# A nanobody against an immunity 8 family protein

The target, an immunity 8 family protein from Actinomycetes: MRAVLRSAHSSDVDLDTYEPEDPTDDGVWVSLMVGPADGPGEESFDVLVCTPLWLRRVVTEQGPRVGRHHLIVEPLDLGVAVDFLRNQINSVEGPDWPTVGEKIARLGYWEFEDYRPRP

The starting nanobody, numbered sequentially: QVQLQESGGGLVQPGGSLRLSCSASGSLSSFSLLGWYRQALGKQRELVANIRRSGYTEYIDSVKGRFTISRDNAKNMVYLQMNSLKPEDTAVYFCNAVAFPRGYGYPIADYWGQGTQVTVSS

Here is the predicted structure of the unmutated complex.
Amino acid sequence: MRAVLRSAHSSDVDLDTYEPEDPTDDGVWVSLMVGPADGPGEESFDVLVCTPLWLRRVVTEQGPRVGRHHLIVEPLDLGVAVDFLRNQINSVEGPDWPTVGEKIARLGYWEFEDYRPRP
Amino acid sequence: QVQLQESGGGLVQPGGSLRLSCSASGSLSSFSLLGWYRQALGKQRELVANIRRSGYTEYIDSVKGRFTISRDNAKNMVYLQMNSLKPEDTAVYFCNAVAFPRGYGYPIADYWGQGTQVTVSS
Repeated sequence: MRAVLRSAHSSDVDLDTYEPEDPTDDGVWVSLMVGPADGPGEESFDVLVCTPLWLRRVVTEQGPRVGRHHLIVEPLDLGVAVDFLRNQINSVEGPDWPTVGEKIARLGYWEFEDYRPRP
Repeated sequence: QVQLQESGGGLVQPGGSLRLSCSASGSLSSFSLLGWYRQALGKQRELVANIRRSGYTEYIDSVKGRFTISRDNAKNMVYLQMNSLKPEDTAVYFCNAVAFPRGYGYPIADYWGQGTQVTVSS
């Protein structure tokens, strides 16, 4: 089973038109919709696309930060960031969807990341 | 504020079949996980089957090969096809829909139907 990135969007900005005021100091949440290449359906994986200067400012103001599910870029170009993520995602394979999803969860916060099946 | 309503329950002989339906008042595509649960008299509610937005399905061992969960997003319907029914399958069956957190600040949503009775008896 192989993964495919079906679409990307942001609840905060329009990915197609967004122009940061300072492309060296920005952070944008991007939702990635990823599904099995051989079937319909998709699940969400969220990534914070941000710059080193943005991270420095946030850590200075708010203290230590766990860096899970960050994509660090310089400068912030959301088209380039999504293209990079597509290449990473589209190379992922596994025996079933939960295994593929666990591998992609290394890149972004998976809607099933903390899911525990009930007995 | 989604409402779920089950139908298709009833009395059936051992070895028979029933198809349960669950209608939703809103879009099913927004939920991470759809499922069927059952509660027999005097017992705790238990999972029967789940289906994810990806299409991945899970079943408890006692129903594998006999029950099939499916969804029709166009009709906002979830189904449970129950074949080779046994007296042990007698229970109230509930439809469930869950949205997990997605991204920063997204709320959890968890909805249940009222249940439909399934009775397997000679």

All structures and binding outcomes here are predicted from modeled complexes, not measured.

## The loops near target E42 and E111

Q: In CDR2, R53 packs against target E42 and forms a salt bridge with E111, while S54 contacts and hydrogen-bonds to target E43 and W97. Does R53K/S54M retain less predicted affinity than the starting design, our first template?

A: Yes, far less. No reliable binding arrangement emerges. Methionine cannot replace serine's hydroxyl, which may matter, but either swap could be responsible.

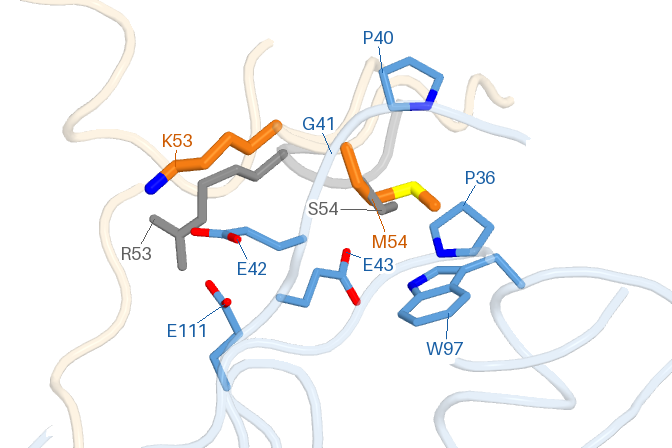
R53K/S54M near target E42, E43, W97 and E111, with old side chains gray, new ones orange and target residues blue. Dashes in these pictures mark polar contacts in a single prediction; a bond that most other predictions lack is treated as absent in the text.

Q: CDR1's S32 hydrogen-bonds to target E111 and touches F112, and CDR3's Y104 rests on target W29. Would S32P/Y104H bind any differently from the template?

A: Yes, more strongly in the prediction, and it becomes the template. P32 lies against target E111 and F112, while H104 hydrogen-bonds to target D46 and touches Y109. Binder G105 gains a backbone hydrogen bond with target E111, and binder I108 meets target Y115. Proline may steady CDR1 and histidine may seat CDR3 better, though their contributions cannot be separated.

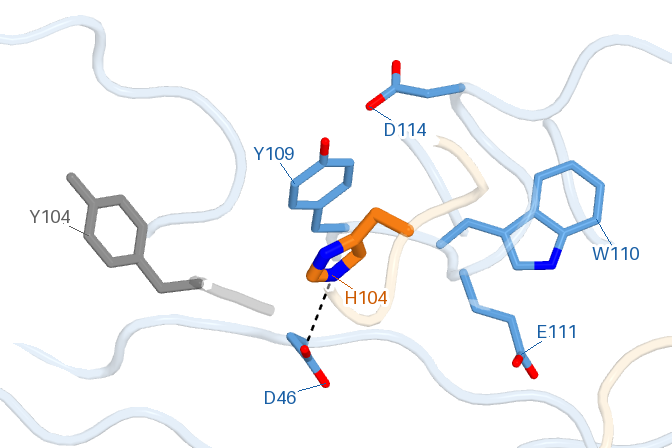
Y104H near target D46 and Y109, with the old binder overlaid on the new pose.

Q: R53 now has a backbone hydrogen bond with target E42 besides its salt bridge to E111. Where does R53P stand relative to the template?

A: Far behind in predicted binding. P53 keeps the backbone bond and touches target E43 and F112, but the salt bridge goes and the nanobody shifts. Binder H104 and G105 lose their bonds to target D46 and E111. Proline's ring probably forces an unsuitable shape on CDR2.

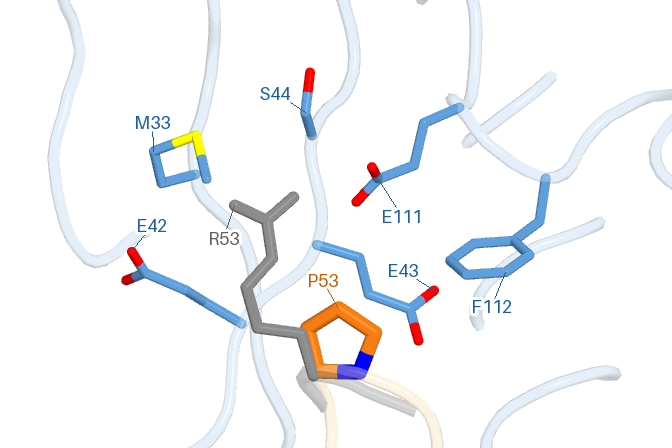
R53P beside target E42, E43, E111 and F112.

## Around target Y115

Q: CDR1's L33 sits against target Y115. Would L33I tighten or loosen the grip?

A: Neither, the prediction suggests, so leucine stays. I33 touches target F112 and Y115, while binder R52 loses contact with target E43 and binder H104 its bond to target D46. A hydrophobic side chain of equal size seems acceptable here.

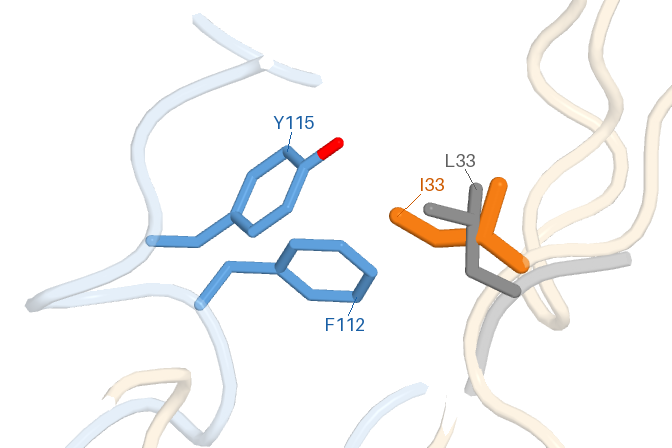
L33I beside target F112 and Y115.

Q: In CDR3, F100 nestles against target E111, F112 and Y115, and I108 also touches target Y115. What does F100Y/I108Y do to binding?

A: It weakens predicted binding. The nanobody shifts, Y100 finds no lasting contact, and Y108 lies against target R118. Binder G105 loses its bond to target E111, and binder D110 its salt bridge to target R118. The added hydroxyl at 100 may fit poorly, although the bulkier 108 could also contribute.

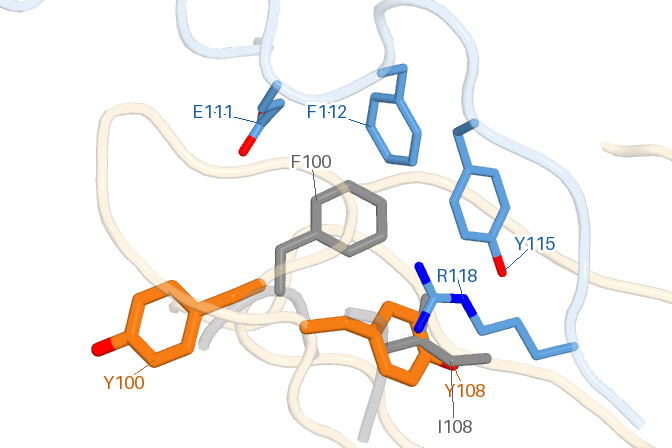
F100Y/I108Y near target E111, F112, Y115 and R118.

## CDR2 and its neighboring loops

Q: R53 still bonds to target E42 through its backbone and to E111 through its charge. Does R53G retain less predicted affinity than the template?

A: No, it holds more, and it becomes the template. G53 keeps only the backbone bond, so the salt bridge is dispensable. Glycine may let CDR2 settle into a shape that proline forbids, though the contacts alone do not explain the gain.

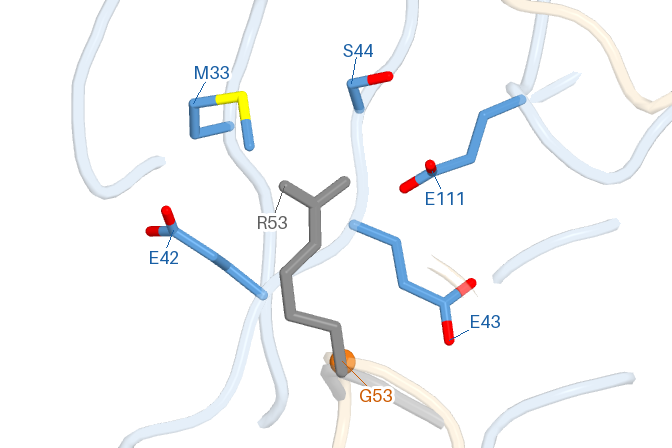
R53G near target E42, E43 and E111.

Q: S54 bonds to target E42's backbone and both touches and hydrogen-bonds to target E43 and W97. CDR3's G105 bonds to target E111's backbone. Would S54N/G105S change binding?

A: Yes, it is predicted to bind far more weakly. S105 keeps its backbone bond and adds others to target E111, D114 and Y115, but N54 touches only target G41. Binder G53 loses its bond to target E42, and binder Y37 and N96 lose theirs to target R118. Asparagine may be too large for serine's niche, although neither swap is isolated.

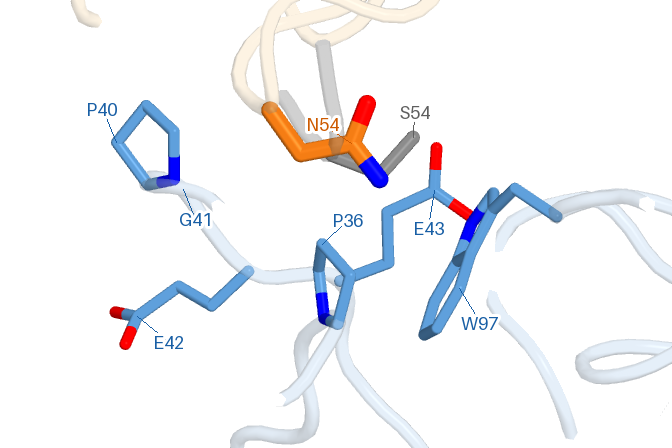
S54N near target G41, E42, E43 and W97.

Q: L33 now touches target F112 and Y115, as does F100, which also meets target E111. Where does L33V/F100Y stand against the template?

A: Far behind, as modeled. V33 keeps both partners, but the nanobody shifts, Y100 again has no stable contact, and binder H104 loses its bond to target D46. The repetition casts suspicion on tyrosine at 100 without clearing valine.

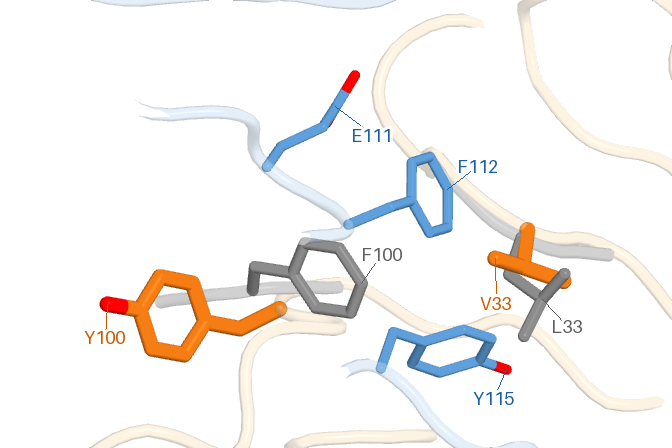
L33V/F100Y near target E111, F112 and Y115.

Q: G105 pairs its backbone with that of target E111. Would G105K tighten or loosen the grip?

A: It is predicted to loosen it greatly. K105 loses that bond and only grazes target Y109. Binder H104's backbone bond with target D114 disappears, as do the bonds from binder Y37 and N96 to target R118. Even beside acidic residues, a long positive side chain seems a poor substitute for glycine's compactness and flexibility.

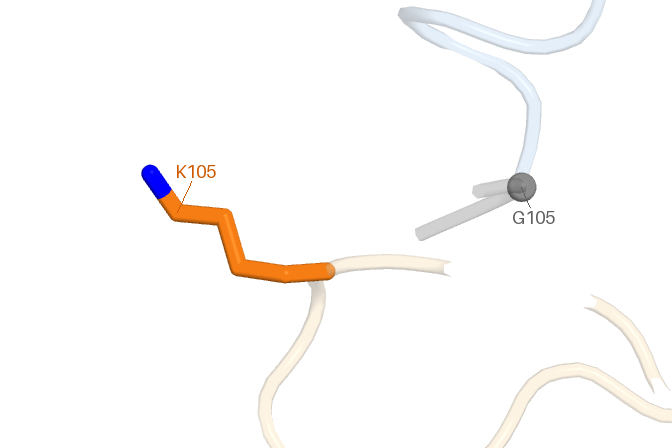
G105K, with the old binder overlaid on the new pose and no target residue close enough to draw.

Q: CDR2's R52 lies against target E43 and F112, and G53 bonds to target E42's backbone. What does R52L/G53D do to binding?

A: It sharply weakens predicted binding, leaving no dependable model of the complex. Removing a positive charge and adding a negative one beside target E42 and E43 plausibly causes repulsion, but the blame cannot be divided.

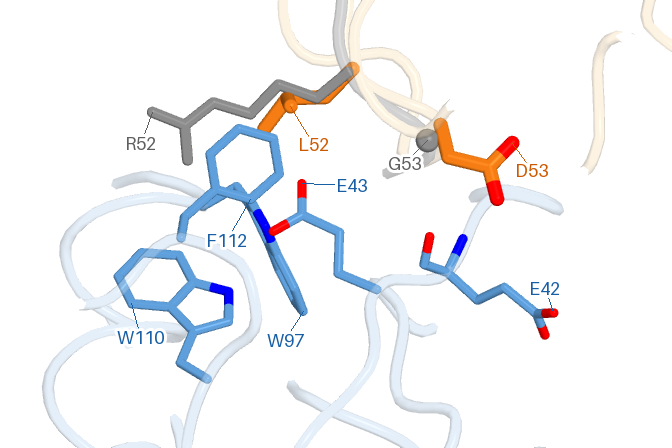
R52L/G53D overlaid on the earlier design's pose, near target E42, E43 and F112.

## Target F112, R118 and W97

Q: L33 rests on target F112 and Y115, and CDR3's D110 forms a salt bridge with target R118. Does L33Y/D110Y retain less predicted affinity than the template?

A: Yes, far less. Y33 keeps both partners and reaches target P117, while Y110 merely leans on target R118. Binder Y37 and N96 lose their original bonds to that arginine, and binder H104 its bond to target D114. Crowding at 33, the lost charge pair, or both may be responsible.

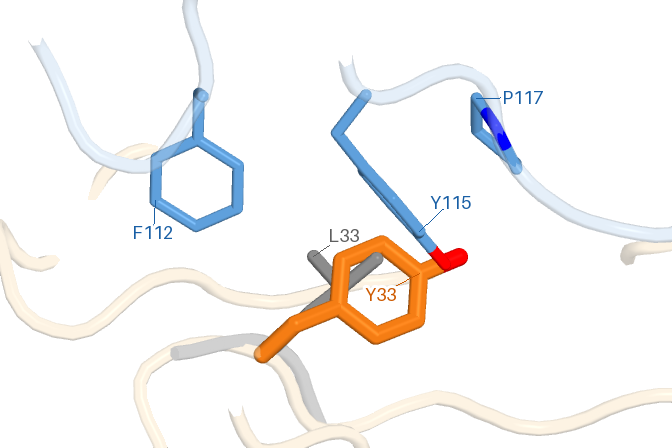
L33Y beside target F112, Y115 and P117.

Q: R52 contacts target E43 and F112. Would R52T bind any differently from the template?

A: Yes, more weakly in the prediction. T52 hydrogen-bonds to target E43 and still touches F112, but binder Y37 and N96 lose their bonds to target R118. Arginine's length and charge probably suit this acidic patch better than a short, neutral side chain.

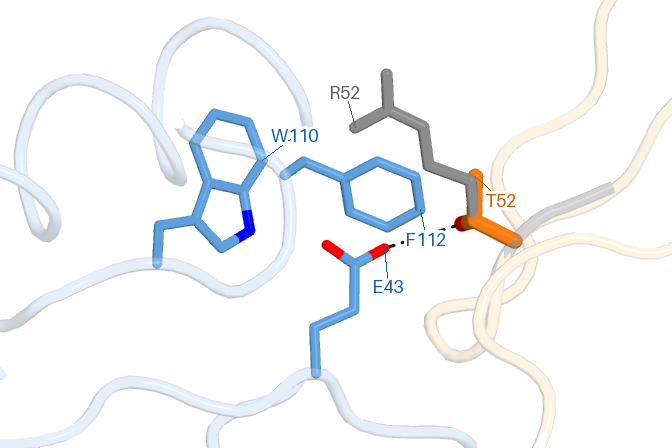
R52T beside target E43 and F112.

Q: L33 offers target F112 and Y115 a nonpolar surface. Where does L33K stand relative to the template?

A: Far behind in predicted binding. K33 touches both rings and hydrogen-bonds to target Y115, yet binder Y37 and N96 let go of target R118, and binder H104 of target D114. Since isoleucine was tolerated earlier, placing a charge against these rings is the likely cost.

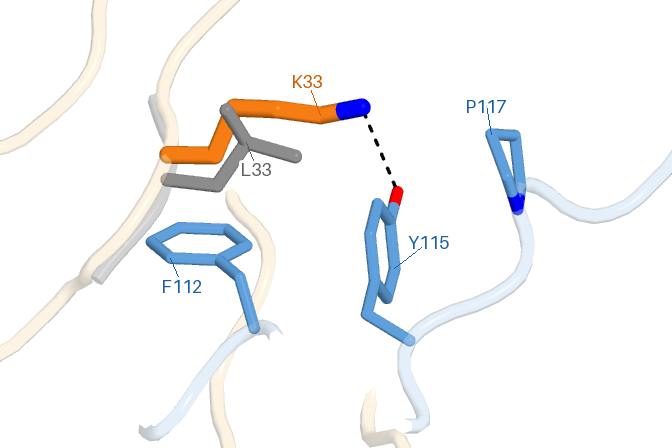
L33K near target F112, Y115 and P117.

Q: CDR2's Y56 lies against target W97 and P98. Would Y56H tighten or loosen the grip?

A: Neither, by the prediction, so tyrosine stays. H56 keeps both contacts, and binder S54 gains a backbone hydrogen bond to target E43. Either flat ring appears able to cover this helical patch.

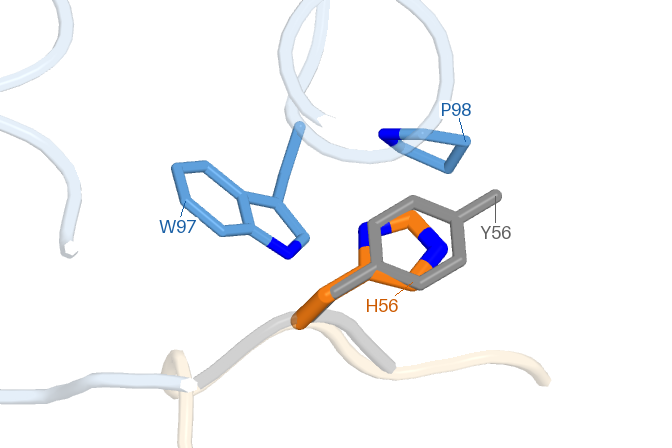
Y56H beside target W97 and P98.

Q: S54 hydrogen-bonds to target E42, E43 and W97, while CDR3's V98 only brushes target R118. What does S54N/V98L do to binding?

A: It greatly weakens predicted binding. L98 reaches target Y115, but N54 touches target G41 and W97 without serine's hydrogen bonds. Binder G53 again loses its bond to target E42, and binder Y37 and N96 theirs to target R118. This echoes the earlier asparagine variant, though leucine may share the blame.

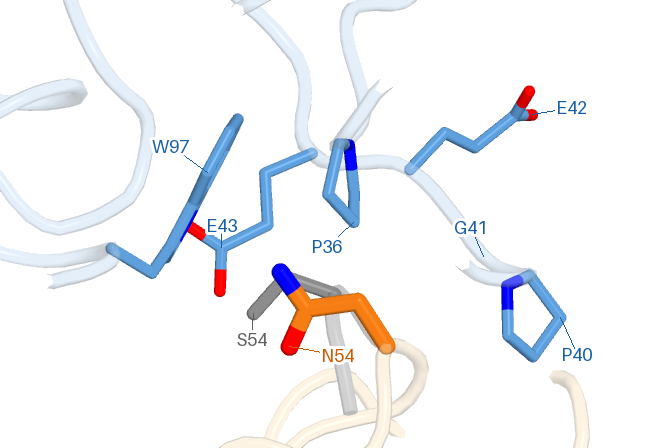
S54N near target G41, E42, E43 and W97.

## What the target favors

The best design carries S32P/R53G/Y104H and is predicted to bind far better than the start, with a confidently modeled interface: QVQLQESGGGLVQPGGSLRLSCSASGSLSSFPLLGWYRQALGKQRELVANIRGSGYTEYIDSVKGRFTISRDNAKNMVYLQMNSLKPEDTAVYFCNAVAFPRGHGYPIADYWGQGTQVTVSS

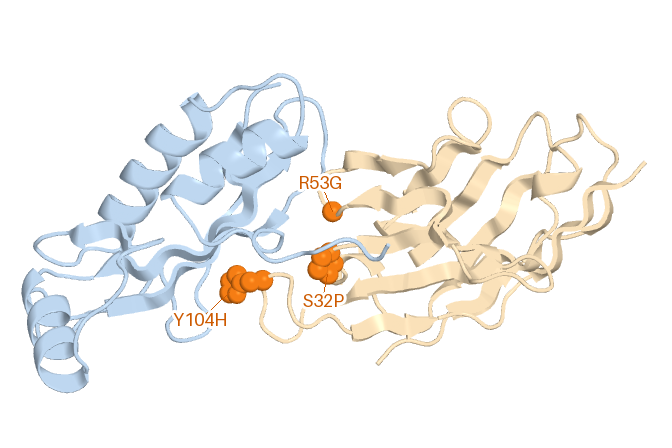
The final complex, with the target pale blue, the binder pale orange and side chains differing from the start as orange spheres.

Against target F112 and Y115, the predictions favor nonpolar binder residues: leucine or isoleucine at 33, phenylalanine at 100 and isoleucine at 108. Proline at 32 and histidine at 104, which bonds to target D46, are favored as a pair.

Along target E42 and E43, they favor arginine at binder position 52, glycine at 53 and a small, hydrogen-bonding serine at 54. Tyrosine or histidine at 56 covers target W97 and P98. Glycine at 105 meets target E111's backbone, while binder Y37 in the framework, N96 and D110 hold target R118.

The predictions argue against lysine at 33 or 105, threonine at 52 and proline at 53. Tyrosine at 100, larger residues at 54, aspartate at 53 and losing the acid at 110 also look risky, though each appears only alongside another swap. Extra contacts seldom make up for disturbing existing ones.